Engineer: The site is on dihydroneopterin aldolase from Gammaproteobacteria. It is mostly loops, where prolines and alanines lie among charged side chains and exposed backbone. How can a small helical binder cover the nonpolar patches while satisfying the polar groups it takes away from water?

The target sequence is: MPNKKLYTTLSVRGLELNVNLGWRDKERKQEQPVLLDLIIRFPAAPPAACETDELDDTVCYATLIEHIRHAIAHKKYRLVEHLSADIYRSAKTRLPRPCRLKIRLTKFPKIEGLMGGVTFDYGDEA

The 64-residue starting minibinder is: MSESERRRFFELLYAYGANGVQRAGREIKRLVRENPSARRLYELYLSMSMDELERLFEEFEASQ

Analyst: We can compare each variant with the incumbent, the best design so far. Every structure, gain, loss and neutral effect here is a computational estimate, with no measurement behind it. Replacements are always in the binder.

Engineer: What does Tyr16Glu + Ala18Trp do? In helix 1, Tyr16 rests on target Pro96, while Ala18 grazes target Ala44, Ala45 and Pro46.

Analyst: Predicted binding is greatly reduced, and no reliable bound arrangement emerges. Putting a charge against proline could be costly, as could crowding in a tryptophan, but the pair doesn't separate them.

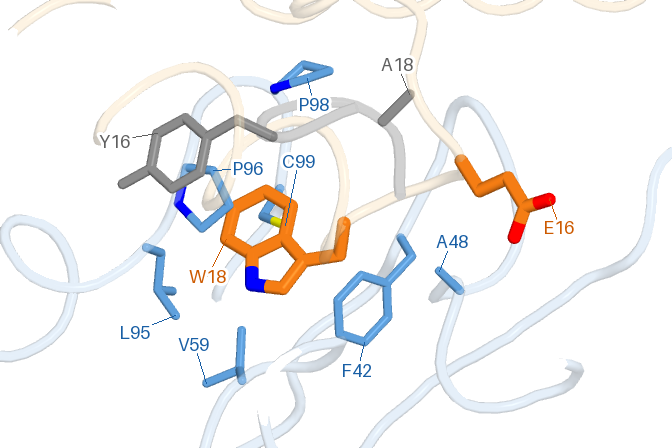
Tyr16Glu + Ala18Trp overlaid on the incumbent's pose near target Phe42 and Pro96, with old side chains gray, new ones orange and target residues blue. Throughout, dashed lines are the polar contacts of just the one model drawn; the description keeps to bonds found in a majority of the models.

Engineer: And Glu61Leu? This helix 4 glutamate only brushes target Ala44 and Ala45.

Analyst: It is predicted to be neutral, so the incumbent stays. Leucine finds no lasting contact, and the glutamate apparently contributes little.

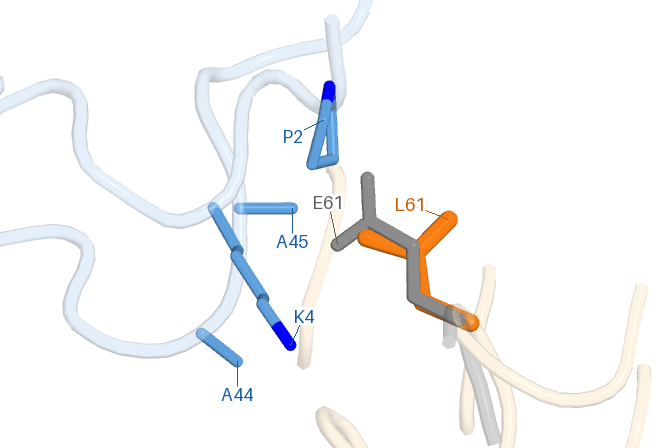
Glu61Leu beside target Lys4, Ala44 and Ala45.

Engineer: What about Leu46Gln + Glu61Arg? Leu46, in helix 3, has just a glancing contact with target Arg97, as Glu61 does with the alanines.

Analyst: Predicted binding is improved, and both replacements carry forward. Gln46 remains marginal, while Arg61 lies against target Ala45. Arginine's long reach may help, though neither replacement can take sole credit.

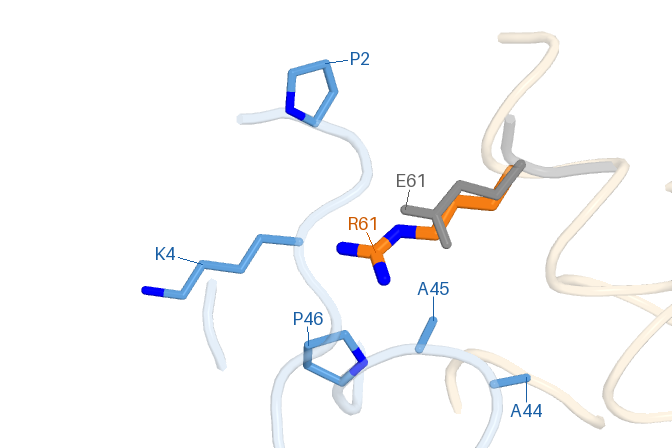
Glu61Arg near target Ala44, Ala45 and Pro46.

Engineer: Consider Gly20Asn + Met50Leu. Loop residue Gly20 has a backbone hydrogen bond with target Thr58, and Met50 in helix 4 covers target Arg97, Pro98 and Arg100.

Analyst: This scores above the incumbent and replaces it. Asn20 keeps the backbone bond and adds packing against target Phe42 and Thr58. Leu50 retains methionine's partners and reaches target Asp124. Either could improve the fit, apparently outweighing the packing lost at binder Asn19 and Arg61.

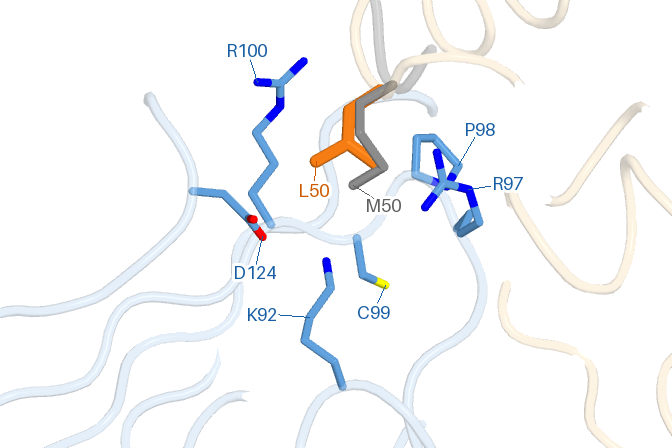
Met50Leu among target Arg97, Pro98, Arg100 and Asp124.

Engineer: How does Arg23His + Phe57Gln fare? Arg23, in helix 2, bonds through its backbone to target Asp56 and forms a salt bridge with target Asp57. Phe57, in helix 4, sits against target Ala44 and Pro98.

Analyst: It is computed to be strongly unfavorable, with no dependable placement. It gives up both a positive charge and an aromatic surface, and either might matter.

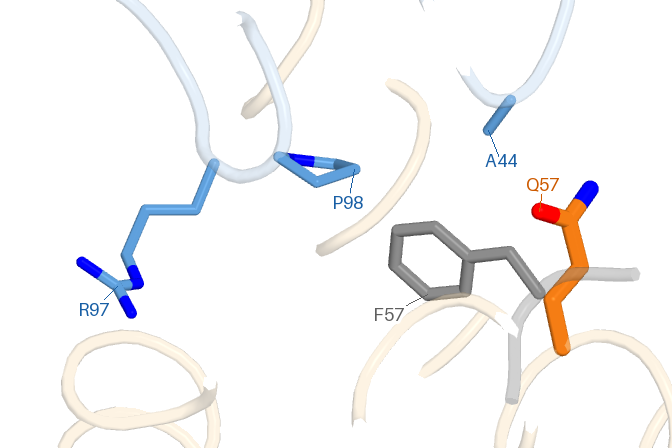
Phe57Gln overlaid on the incumbent's pose by target Ala44, Arg97 and Pro98.

Engineer: And Asn20Met + Ser49Phe? Asn20 contacts target Phe42 and Thr58, while loop residue Ser49 skims target Arg97.

Analyst: The variant scores far below the incumbent, and its position is uncertain. Larger side chains may not fit these loops, but there are no trustworthy contacts to confirm that.

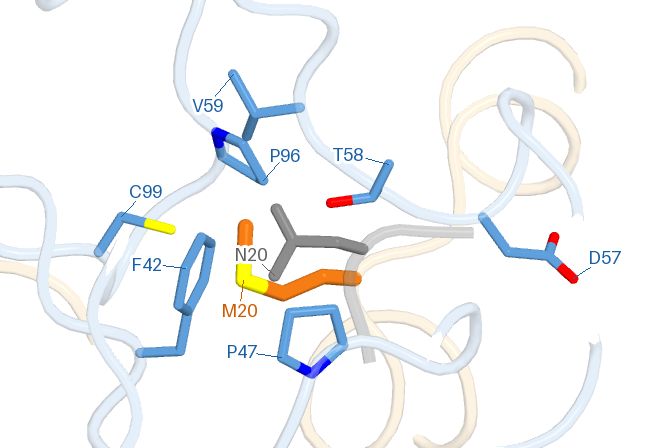
Asn20Met overlaid on the incumbent's pose near target Phe42, Thr58 and Val59.

Engineer: What happens with Gln22Glu + Phe57Gly? Gln22, in helix 2, hydrogen-bonds to the backbone of target Asp56 and Thr58. Phe57 covers target Ala44 and Pro98.

Analyst: The pair is predicted to diminish binding sharply, leaving no convincing complex. Glutamate would put a negative charge beside Asp56, while glycine removes the ring and tends to destabilize helices.

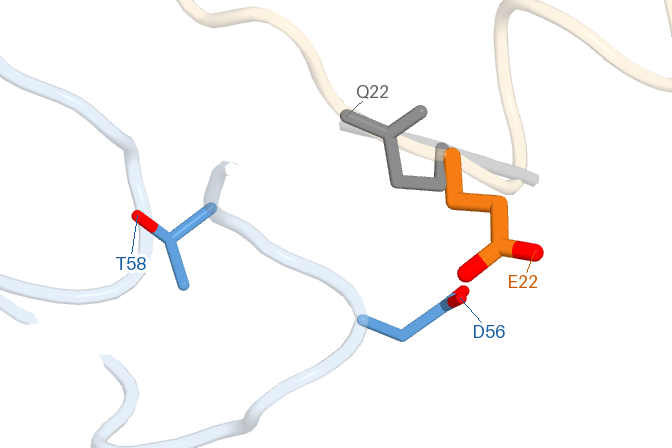
Gln22Glu overlaid on the incumbent's pose beside target Asp56 and Thr58.

Engineer: Take Ala18Ser + Gln46Met. Both old residues are peripheral, Ala18 by target Ala44 to Pro46 and Gln46 by target Arg97.

Analyst: Predicted binding is essentially unchanged, and the incumbent stays. Ser18 remains peripheral. Met46 packs against target Arg97, and binder Arg61 engages target Lys4 and Ala45, but binder Glu54 and Phe57 lose some packing. These shifts may cancel.

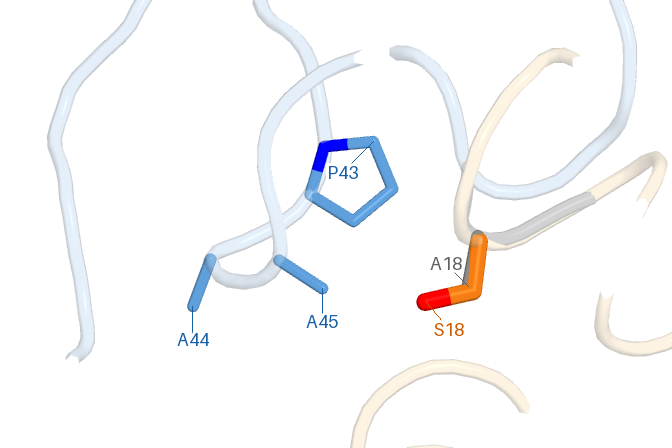
Ala18Ser near target Pro43, Ala44 and Ala45.

Engineer: What of Glu54Phe? In helix 4, Glu54 forms salt bridges with target Arg41 and Arg100 and leans on target Pro43.

Analyst: It is predicted to be highly deleterious. The ring packs against target Pro43, Ala44 and Pro98, but the salt bridges vanish, as does the one from binder Asp51 to target Arg100. Extra nonpolar contact seems a poor exchange for pairing those arginines.

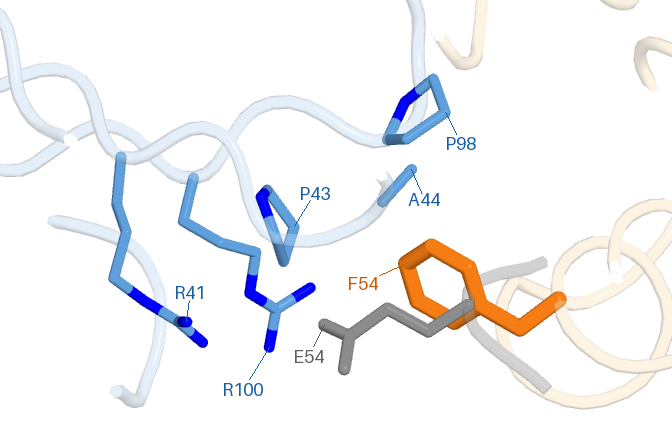
Glu54Phe among target Arg41, Pro43, Pro98 and Arg100.

Engineer: And Asn19Asp + Asn20Lys? Asn19, in helix 1, hydrogen-bonds to the backbone of target Pro46 and Ala48, and Asn20 contacts target Phe42 and Thr58.

Analyst: Predicted binding is severely reduced, without a credible docked structure. Aspartate lacks asparagine's side-chain donor for a backbone carbonyl, and lysine may put a charge in a confined space. Either could be responsible.

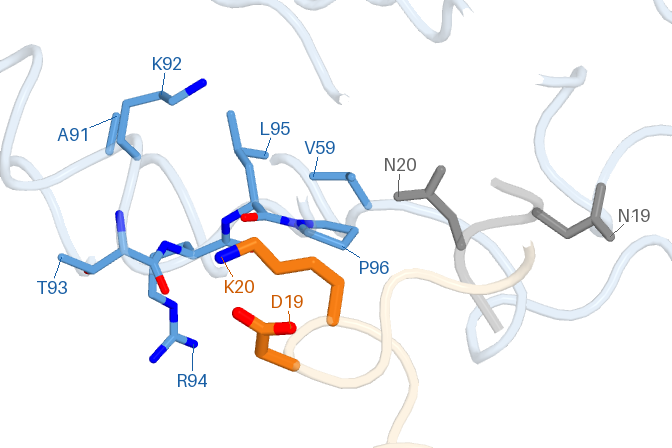
Asn19Asp + Asn20Lys overlaid on the incumbent's pose near target Val59, Leu95 and Pro96.

Engineer: How about Arg23Leu + Arg26Asn? These helix 2 arginines pair with target Asp57 and Asp56, respectively.

Analyst: That scores well below the incumbent, by a large margin. Neither new residue holds a contact, and binder Gln22 loses its bond to target Thr58. The acidic loop probably needs positive partners, though the arginines' separate contributions are unresolved.

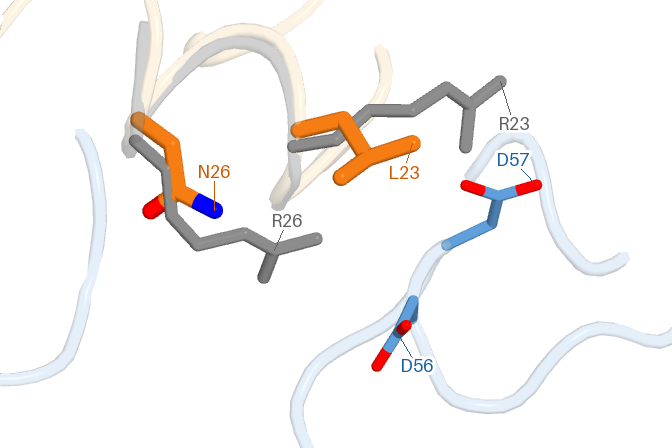
Arg23Leu + Arg26Asn opposite target Asp56 and Asp57.

Engineer: What does Leu53Tyr + Phe57Lys give? In helix 4, Leu53 lies on target Arg97 and Pro98, and Phe57 on target Ala44 and Pro98.

Analyst: It is computed to be very unfavorable, and the binder has no well-defined placement. Added bulk and charge may disturb the nonpolar cover over Pro98. Every Phe57 replacement so far accompanies a large predicted loss, but always alongside another change.

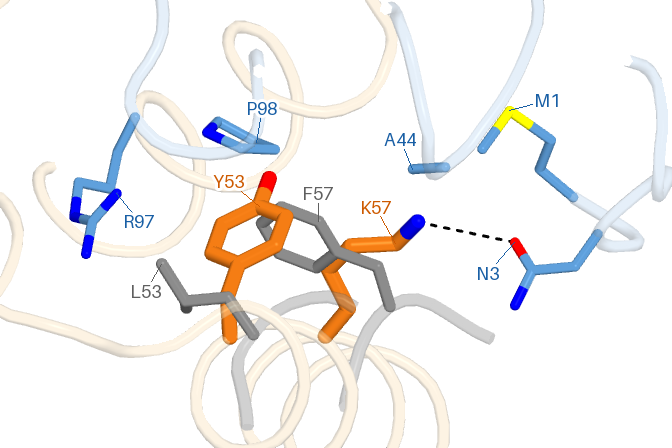
Leu53Tyr + Phe57Lys near target Ala44, Arg97 and Pro98.

Engineer: And Leu50Ile? Leu50 touches target Arg97, Pro98, Arg100 and Asp124.

Analyst: Predicted binding is reduced, so leucine stays. Isoleucine keeps the other partners but loses Arg97, which both leucine and methionine reach. Branching nearer the backbone probably gives it a less suitable shape.

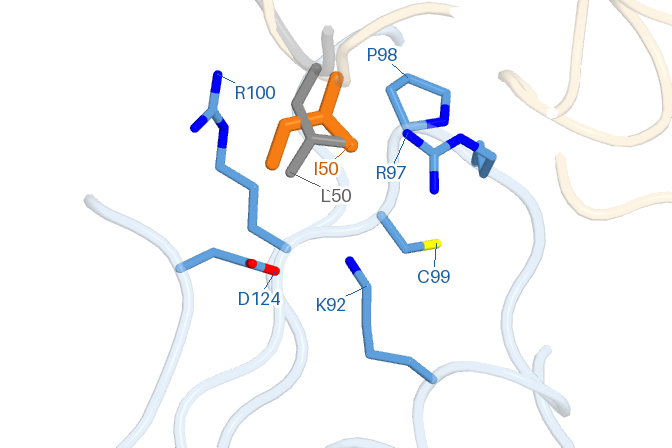
Leu50Ile among target Arg97, Pro98, Arg100 and Asp124.

Engineer: What about Asn19Arg? Asn19 has those backbone bonds to target Pro46 and Ala48.

Analyst: It is predicted to boost binding and becomes the incumbent. Arg19 preserves the bonds, packs against Ala48 and adds a salt bridge to target Glu51. Binder Arg61 also regains its packing on target Ala45. Arginine seems to suit the spot because it still donates hydrogen bonds while reaching an acid.

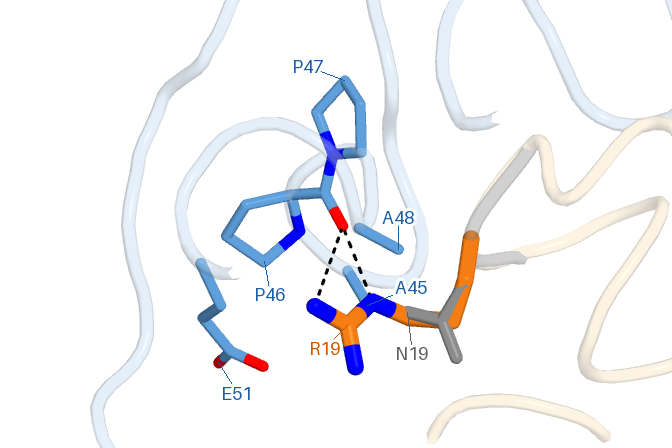
Asn19Arg beside target Pro46, Ala48 and Glu51.

Engineer: How does Arg19Ser + Arg26His compare? Arg19 engages target Pro46, Ala48 and Glu51, while Arg26 pairs with target Asp56.

Analyst: It is predicted to be strongly deleterious. Ser19 keeps only the backbone bond with Ala48, and His26 makes no persistent contact. Shorter, largely uncharged side chains presumably cannot replace those salt bridges.

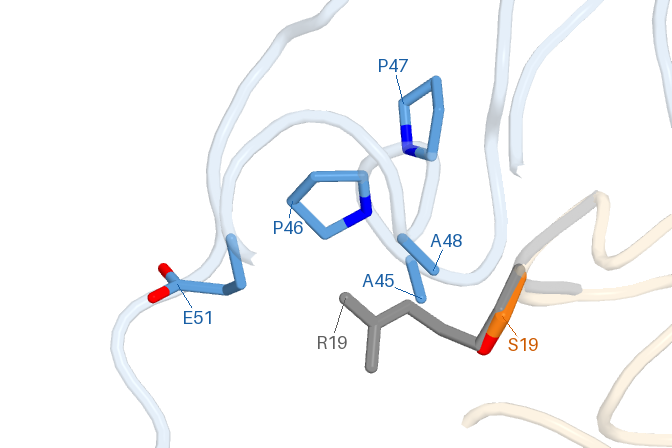
Arg19Ser beside target Pro46, Ala48 and Glu51.

Engineer: And Ala18Tyr? Ala18 lightly touches target Ala44, Ala45 and Pro46.

Analyst: Predicted binding is drastically reduced, with no reliable pose. Since the serine variant is neutral and the tryptophan variant also scores far lower, this position probably has room only for something small. Slight contact need not mean free space.

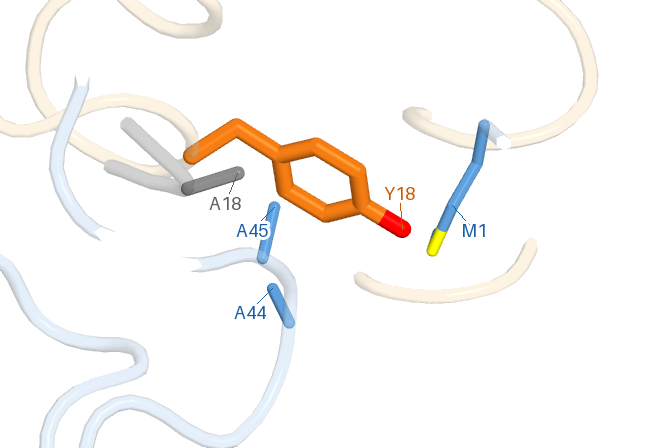
Ala18Tyr overlaid on the incumbent's pose near target Met1, Ala44 and Ala45.

Engineer: Consider Gly17Tyr + Glu58Gln. Gly17, in helix 1, grazes target Pro96, Arg97 and Pro98. Glu58, in helix 4, forms a salt bridge with target Lys5.

Analyst: The pair is computed to be heavily unfavorable. Tyr17 packs along that proline-rich loop, and Gln58 trades the salt bridge for contacts with target Pro43 and Ala44. Binder Tyr45 loses its packing on target Arg97, and binder Gln22 its bond to target Thr58. The new ring may displace its neighbors, or the lost charge may matter.

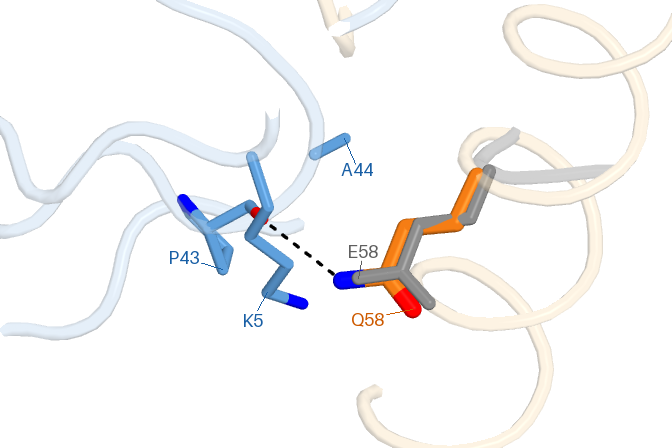
Glu58Gln near target Lys5, Pro43 and Ala44.

Engineer: What about Gly17Ala + Arg61Leu? Gly17 skims the same loop, while Arg61 bonds to the backbone of target Ala44 and lies on target Ala45.

Analyst: This is predicted to diminish binding greatly. Ala17 touches target Pro98, but binder Leu53 loses that contact, binder Asp51 loses its salt bridge to target Arg100, and Leu61 has no stable partner. Even a methyl group may crowd position 17, though the loss of Arg61 confounds that reading.

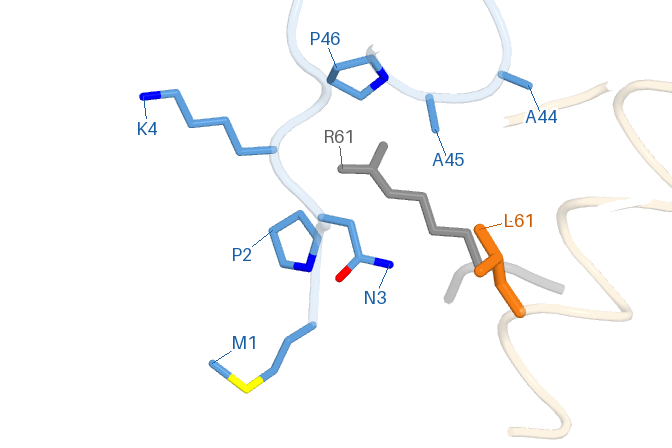
Arg61Leu near target Ala44, Ala45 and Pro46.

Engineer: Which design comes out best overall?

Analyst: The one carrying Asn19Arg + Gly20Asn + Leu46Gln + Met50Leu + Glu61Arg. Its predicted binding is greatly improved over the start, and its interface is modelled with confidence.

Its sequence is: MSESERRRFFELLYAYGARNVQRAGREIKRLVRENPSARRLYELYQSMSLDELERLFEEFRASQ

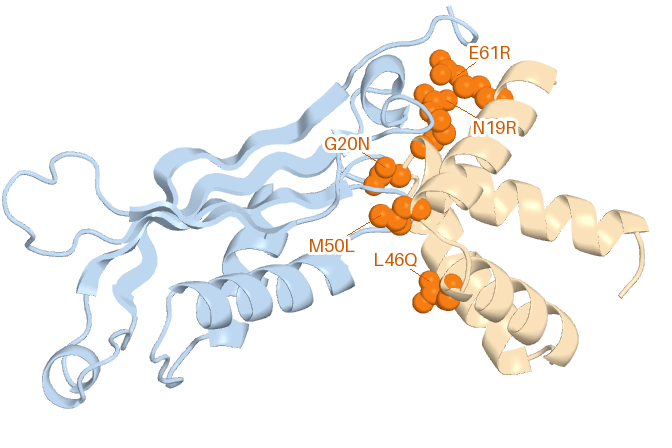
The final complex, with the target pale blue, the binder pale orange and side chains that differ from the start as orange spheres.

Engineer: So what does this target want from a binder?

Analyst: The predictions favor matched charges around closely fitted packing. Binder Arg19, Arg23 and Arg26 face target Glu51, Asp57 and Asp56, respectively. Binder Asp51 and Glu54 pair with target Arg100, and binder Glu58 with target Lys5. Binder Tyr16, Tyr45, Leu50, Leu53 and Phe57 supply aromatic or aliphatic cover for the target's Pro96 to Pro98 loop, while binder Asn20, Gln22 and Arg61 hydrogen-bond to exposed target backbone.

They favor keeping binder position 18 small and, less certainly, glycine at 17. They disfavor isoleucine at 50, removing the helix 2 arginines, and trading the acid at 54 for a nonpolar ring. The single replacements at 18, 19, 50 and 54 give the clearest evidence, while most other preferences rest on paired changes or modelled contacts.